# Interface substitutions in a nanobody against an ArsR family regulator

The starting design was a 113-residue nanobody modelled against an ArsR family transcriptional regulator from candidate-phyla bacteria.

Target sequence: MLNEVKQLMQSNPHCKVLLNAILGTPYIERQALVKKVGLPAENFEALLKSLEERLIVLELASQAEHSVESRVPKKIYVINPEMEQDIRGILGKS

Starting nanobody: DVQLVESGGGLVQPGGSLRLSCAASESIISKYDMAWYRQGPGEQRELVAVILSNGPKYYADSVKGRFTISRDNAKNMVYLLMSNLRPEDTAVYYCNRFFREPWGQGTQVTVSS

Here is the predicted structure of the unmutated complex.
């Protein structure tokens, strides 16, 4: 929903930062996204959840594999491919 | 243009398994992140799994633990191994480069008792 994204960007100045971070680094892991955006934890979680609920941002996870290092699934984020061009248009050409 | 041809679909009982295959017309499988998508009746196309060009694999929660994406660069093939299939997995399955069009014809998977 294009208008909902515009309204969210107006009400939360960090929305543009979060969307640009994911667009600039597709499949960004959660920890890297947190570091790149630099928001307090509460603000980050609320914003990310809001974008996921609107299907603007999609979360994917690794499976537990044979290796011990993959025992905890890694989460990565992408912009919904069906909305990517519209999101890029709203964000403008930086 | 690169052509992607999906195959391996069919009718299977719940709890069954299928392996889908994706053949590319060019040597793109090793260069790009590849993904499987699916579209059920009257639904929007859903991202199911992605395999990055450098190896990592990621899955939607709806298929995690049941589906495995894999790649054979020598054969220029991508696979989706589906196990413990459920009726809600019924869909046309598509293979593509992540974030890219056009779409192929897809391959129909029907899970029904």
């Amino acid at each position: 929903m294009l208008n909902e994204v515009k309204q969210l960007m107006q009400s939360n100045p960090h929305c543009k930062v979060l969307l640009n971070a994911i667009l600039g680094t597709p499949y960004i892991e959660r920890q890297a996204l947190v570091k790149k955006v630099g928001l307090p934890a509460e603000n980050f979680e609320a914003l990310l959840k809001s974008l996921e609920e609107r299907l603007i941002v999609l979360e994917l996870a690794s499976q537990a594999e044979h290796s011990v290092e993959s025992r905890v699934p890694k989460k990565i984020y992408v912009i919904n491919p069906e909305m990517e061009q519209d999101i890029r248009g709203i964000l403008g050409k930086s | 243009d690169v052509q992607l041809v999906e195959s391996g679909g069919g009718l299977v009982q719940p709890g069954g398994s299928l392996r889908l295959s994706c053949a590319a017309s060019e040597s793109i499988i090793s260069k790009y992140d590849m993904a499987w998508y699916r579209q059920g009746p009257g639904e929007q196309r859903e991202l199911v799994a992605v395999i990055l060009s450098n190896g990592p694999k990621y899955y939607a929660d709806s298929v995690k633990g049941r589906f495995t994406i894999s790649r054979d660069n020598a054969k220029n093939m991508v696979y989706l191994l589906m196990s413990n299939l459920r009726p809600e997995d019924t869909a046309v399955y598509y293979c593509n480069r992540f974030f890219r069009e056009p779409w192929g014809q897809g391959t129909q998977v029907t899970v029904s008792s």

All structures and binding effects were computed, not measured. Numbering is sequential along each chain and follows no antibody scheme.

The nanobody sat against the target's strands. Its D33, in CDR1, hydrogen-bonded to target Y27, around which binder V50, L52 and F98 also gathered. In CDR2, Y58 lay across target L60, A61, S62, K74 and I76, while the backbone of Y59 paired with that of target A61. In CDR3, F98 and F99 both reached target V78, and F99 also met target P26 and E84.

## Variant 1: Y58V

Y58V diminished predicted binding relative to the starting design, the initial reference. The variant could not be placed reliably, perhaps because a short, branched valine cannot span the surface that tyrosine had covered between target L60 and I76.

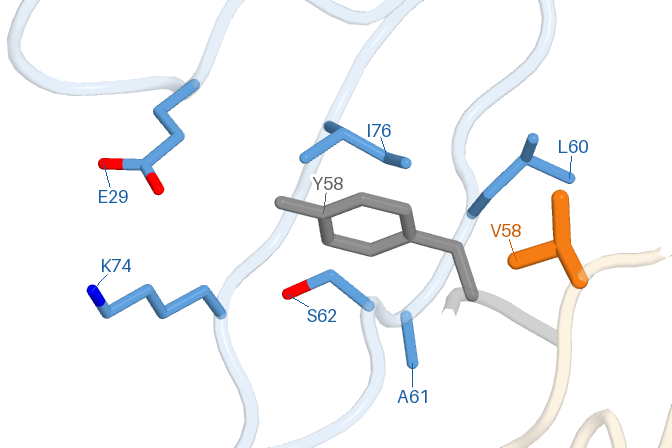
Y58V near target L60, A61, S62, K74 and I76, with the old side chain gray, the new one orange and target residues blue. Dashes in these pictures mark polar contacts in a single prediction; some don't hold up in repeat predictions, and the text doesn't count them.

## Variant 2: D33G+Y58L

With D33G+Y58L in place, the binder was predicted to underperform the reference. The pair removed both the side chain bonded to target Y27 and the ring over target L60. Docking became uncertain, and the two effects could not be separated.

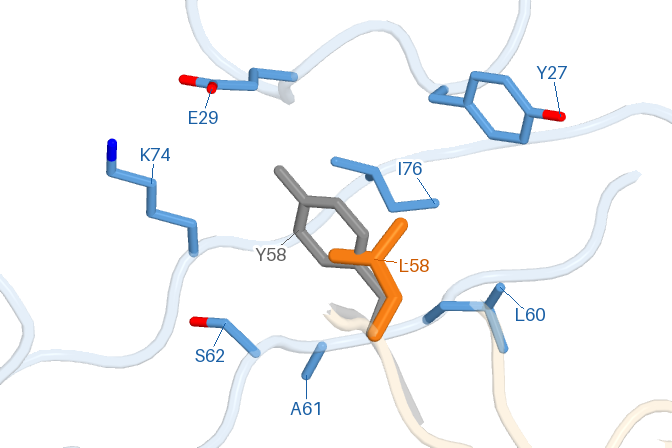
Y58L, overlaid on the reference pose, near target Y27, L60 and I76.

## Variant 3: L52V

The computed effect of L52V on binding was positive, and this variant became the reference. Valine retained leucine's contact with target Y27. Binder Y58 now reached Y27 too, and F98 met target P81, although F99 lost target P26. The shorter hydrophobic side chain may have let its neighbours settle closer around Y27.

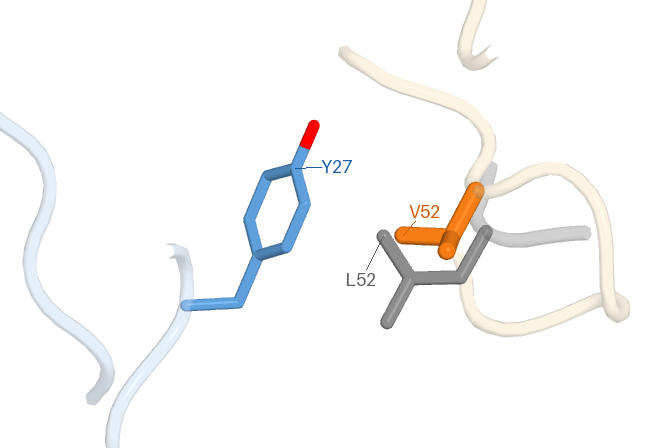
L52V beside target Y27.

## Variant 4: D33G+K57R

The predictions marked D33G+K57R as strongly affinity-reducing, and no dependable complex emerged. Binder K57 had only grazed target A61 and S62, and arginine preserved its charge. Losing the D33 hydrogen bond to target Y27 therefore seemed the likelier cause, although neither substitution was isolated.

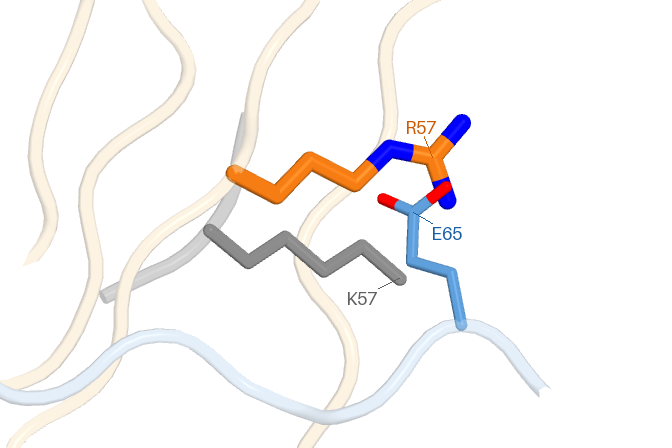
K57R near target E65.

## Variant 5: Y58V

When the L52V reference carried Y58V, its predicted affinity fell sharply. Tyrosine here linked target Y27 to the patch around L60 and I76. Valine presumably lacked that reach, and the binder's position was left unresolved.

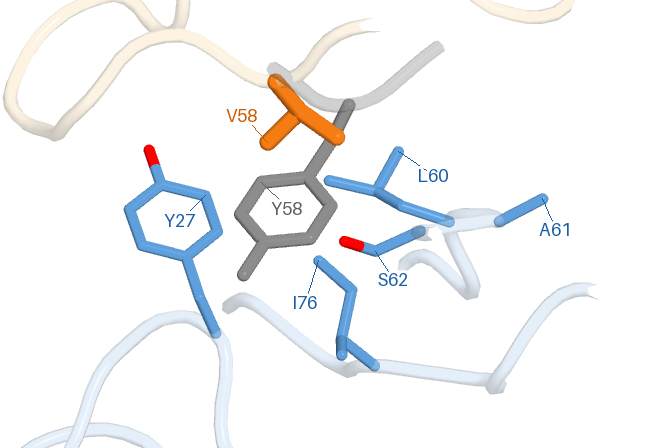
Y58V with target Y27, L60, A61, S62 and I76.

## Variant 6: D33E

Taken on its own, D33E appeared to disfavor binding strongly in the model. Glutamate kept the charge but gave no trustworthy pose, suggesting that the hydrogen bond to target Y27 depended on aspartate's shorter length.

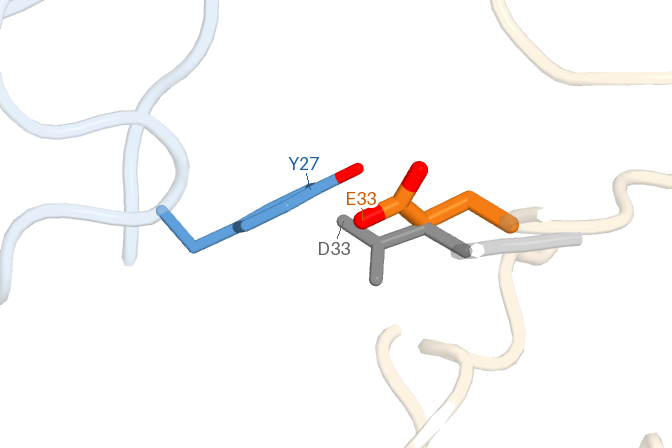
D33E beside target Y27.

## Variant 7: D33W

In the D33W mutant, predicted binding was greatly diminished. A bulky indole replaced the small carboxylate bonded to target Y27. Crowding and loss of that bond were plausible causes, but the new contacts could not be determined.

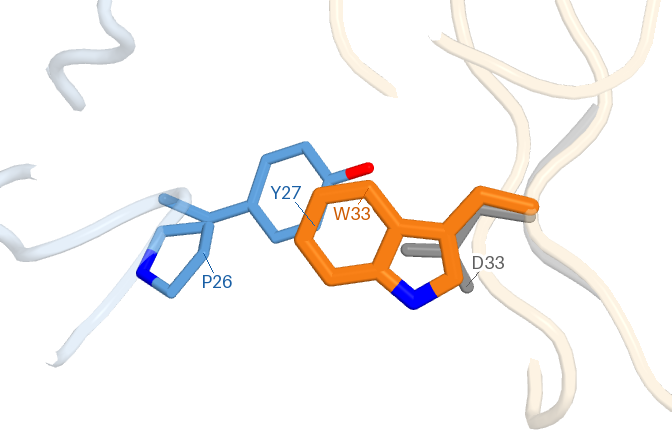
D33W, overlaid on the reference pose, near target P26 and Y27.

## Variant 8: Y58H+F98L

With Y58H+F98L, the binder fell far below the reference in modelled binding and had no well-defined placement. Histidine offered the patch around target L60 a smaller, more polar ring, while leucine removed the aromatic face against target Y27, V78 and P81. Either could have contributed.

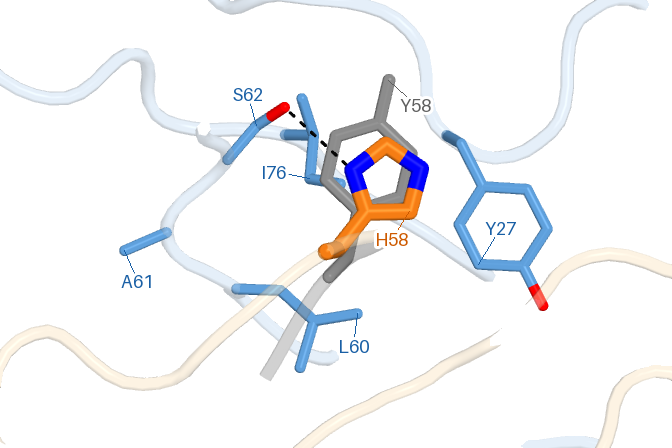
Y58H with target Y27, L60, A61, S62 and I76.

## Variant 9: F98H

The predicted effect of F98H was roughly neutral, and the reference stood. Histidine gave up phenylalanine's packing against target Y27, V78 and P81 but hydrogen-bonded to target E84. The polar gain may have offset the hydrophobic loss.

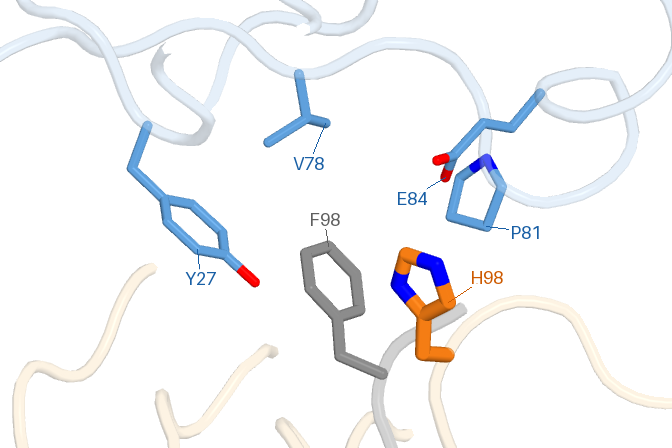
F98H among target Y27, V78, P81 and E84.

## Variant 10: Y58F

Y58F was classed as affinity-reducing in the predictions. Only the hydroxyl was removed, yet the pose became unreliable. Tyrosine had shown packing but no hydrogen bond to the target, so the contacts did not explain the loss.

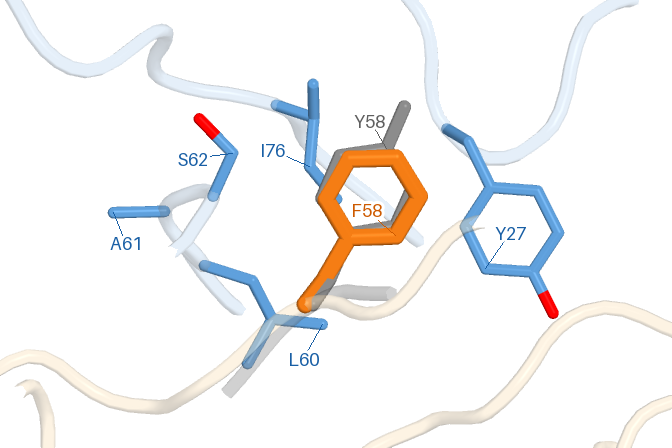
Y58F with target Y27, L60, A61, S62 and I76.

## Variant 11: Y58W+F99L

A binder carrying Y58W+F99L was expected to lose much of its affinity. The pair enlarged the ring over target L60 and removed the one against target P81 and E84. Without a credible pose, their separate roles remained unclear.

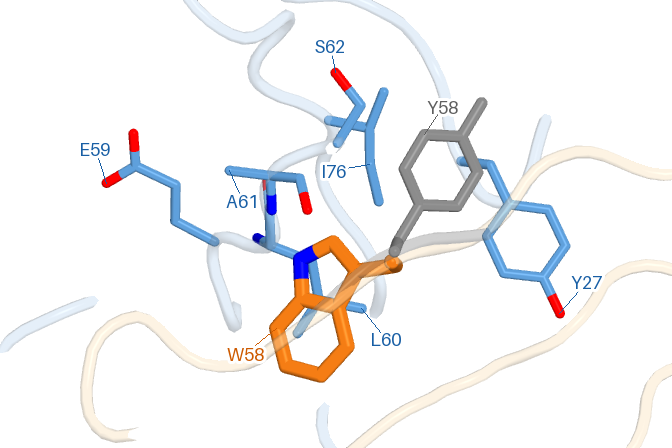
Y58W, overlaid on the reference pose, near target Y27, E59, L60 and I76.

## Variant 12: Y58W

By itself, Y58W appeared highly unfavorable to predicted binding, so a large loss did not require F99L. Placement was again uncertain. The fused rings may have been too wide for tyrosine's site among target Y27, L60 and I76.

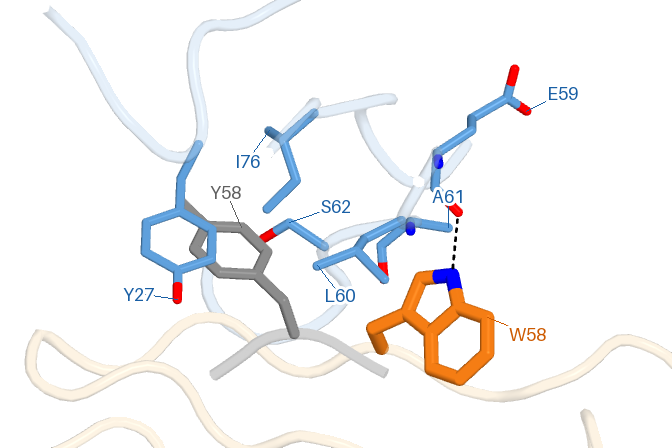
Y58W with target Y27, E59, L60, A61, S62 and I76.

## Variant 13: Y59L

Y59L enhanced predicted binding and joined L52V in the reference. Leucine kept both the backbone hydrogen bond to target A61 and the packing against target Q63. Binder K57 gained packing and a backbone-to-backbone bond with Q63, whereas binder F67 lost its bond to that residue. Binder D61 also formed a salt bridge with target K75. The benefit therefore seemed indirect, with the smaller side chain perhaps letting CDR2 align better along the target strand.

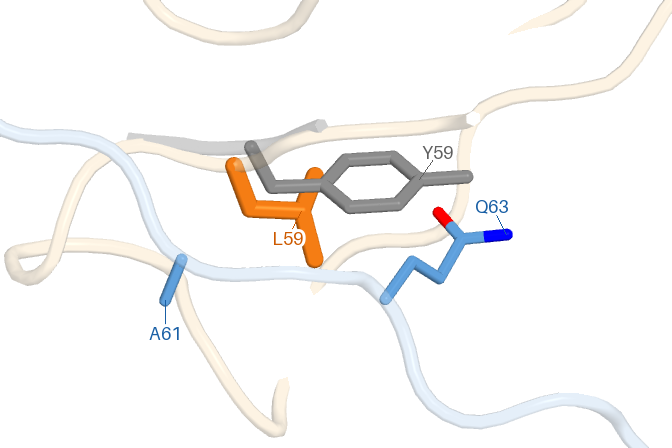
Y59L beside target A61 and Q63.

## Variant 14: Y58W

With Y58W in this background, the binder was predicted to underperform the reference by a wide margin. Tyrosine's packing across target Y27, L60 and I76 gave way to an ill-defined complex. The added backbone pairing apparently did not help accommodate the larger ring.

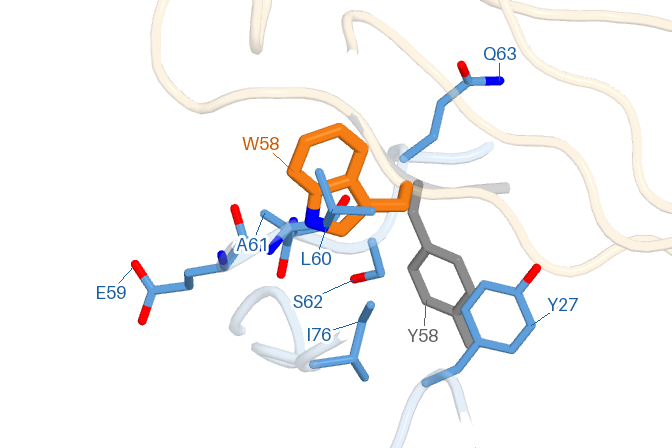
Y58W, overlaid on the reference pose, near target Y27, L60, Q63 and I76.

## Variant 15: Y58S

The modelled effect of Y58S was strongly negative, and no convincing arrangement was found. Serine offered a hydroxyl without a ring, probably leaving the hydrophobic side chains of target L60 and I76 uncovered.

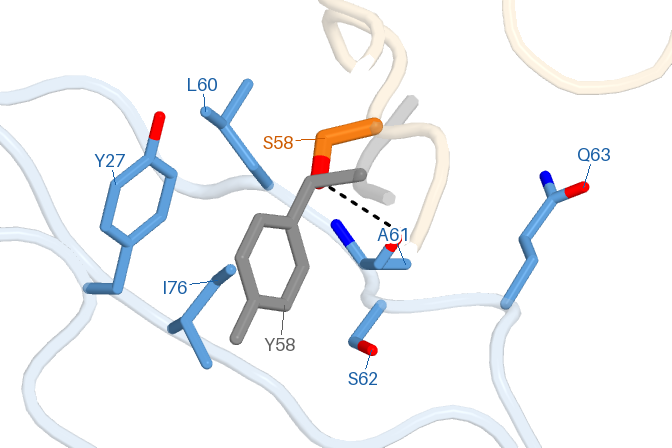
Y58S with target Y27, L60, A61, S62, Q63 and I76.

## Variant 16: K57T+Y58F

K57T+Y58F was computed to be about affinity-neutral and was not carried forward. Phenylalanine reproduced tyrosine's packing. Threonine kept the backbone bond to target Q63 and added another hydrogen bond to it, but lysine's salt bridge to target E65 disappeared, as did that between binder D61 and target K75. Since Y58F alone had fared worse earlier, K57T or the intervening Y59L may have made it tolerable.

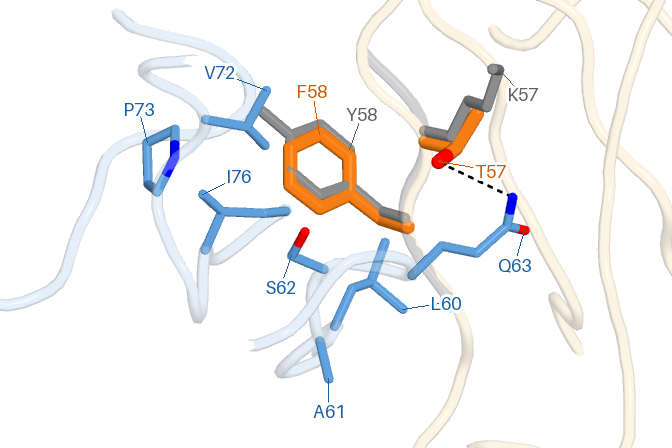
K57T+Y58F near target L60, A61, S62, Q63 and I76.

## Variant 17: K57G+F99G

When the binder carried K57G+F99G, its predicted affinity rose, and both substitutions entered the reference. G57 retained the backbone bond to target Q63 while losing lysine's packing there and its salt bridge to target E65. G99 merely brushed target P81 and E82, whereas phenylalanine had rested against P81 and E84.

Elsewhere, binder V50 gained contact with target L60 and binder F98 with target L58. Binder L47 lost target L58, and the bridge from binder D61 to target K75 broke. Removing bulk may have let the hydrophobic surfaces seat more closely, although neither glycine could be credited alone.

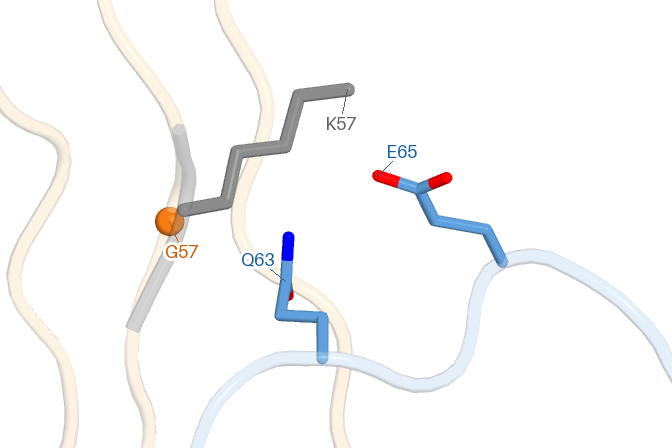
K57G beside target Q63 and E65.

## Variant 18: Y58V+G99S

Taken together, Y58V+G99S appeared to disfavor modelled binding severely. Valine still touched target L60 and A61 but no longer reached Y27, S62 or I76, and serine only skimmed target P81. Binder V50 lost target L60, and binder D61 approached the like-charged target E59. Given its earlier losses alone, Y58V was the probable main cause.

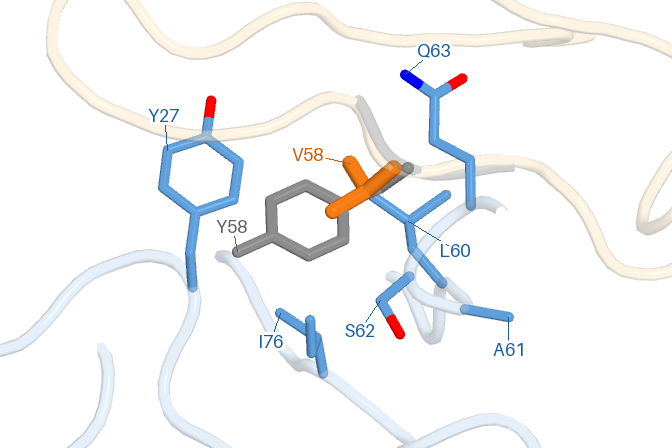
Y58V with target Y27, L60, A61, S62, Q63 and I76.

## The final design and the target's preferences

The best design was variant 17, carrying L52V+K57G+Y59L+F99G. Its predicted binding was far better than that of the starting design, although confidence in the modelled interface was moderate.

Final sequence: DVQLVESGGGLVQPGGSLRLSCAASESIISKYDMAWYRQGPGEQRELVAVIVSNGPGYLADSVKGRFTISRDNAKNMVYLLMSNLRPEDTAVYYCNRFGREPWGQGTQVTVSS

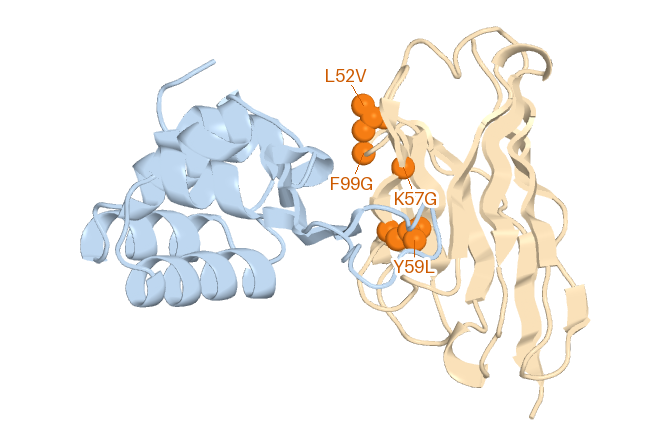
The final complex, with the target pale blue, the binder pale orange and side chains that differ from the start as orange spheres.

The predictions favored a binder that surrounded target Y27 and covered the hydrophobic patch at target L60 and I76. Binder Y58 spanned both sites, and phenylalanine was tolerated there in only one setting. Binder position 33 favored a short aspartate hydrogen-bonded to target Y27, supported by compact valines at 50 and 52. Binder F98 extended the packing to target L58, V78 and P81, although histidine had served about equally in an earlier background.

Binder positions 57 and 59 paired through their backbones with target Q63 and A61. Leucine was preferred to tyrosine at 59, and glycines at 57 and 99 were favored as a pair, even at the cost of salt bridges. The predictions argued against lengthening or enlarging D33, probably against removing its side chain, and most consistently against a small side chain or tryptophan at binder position 58.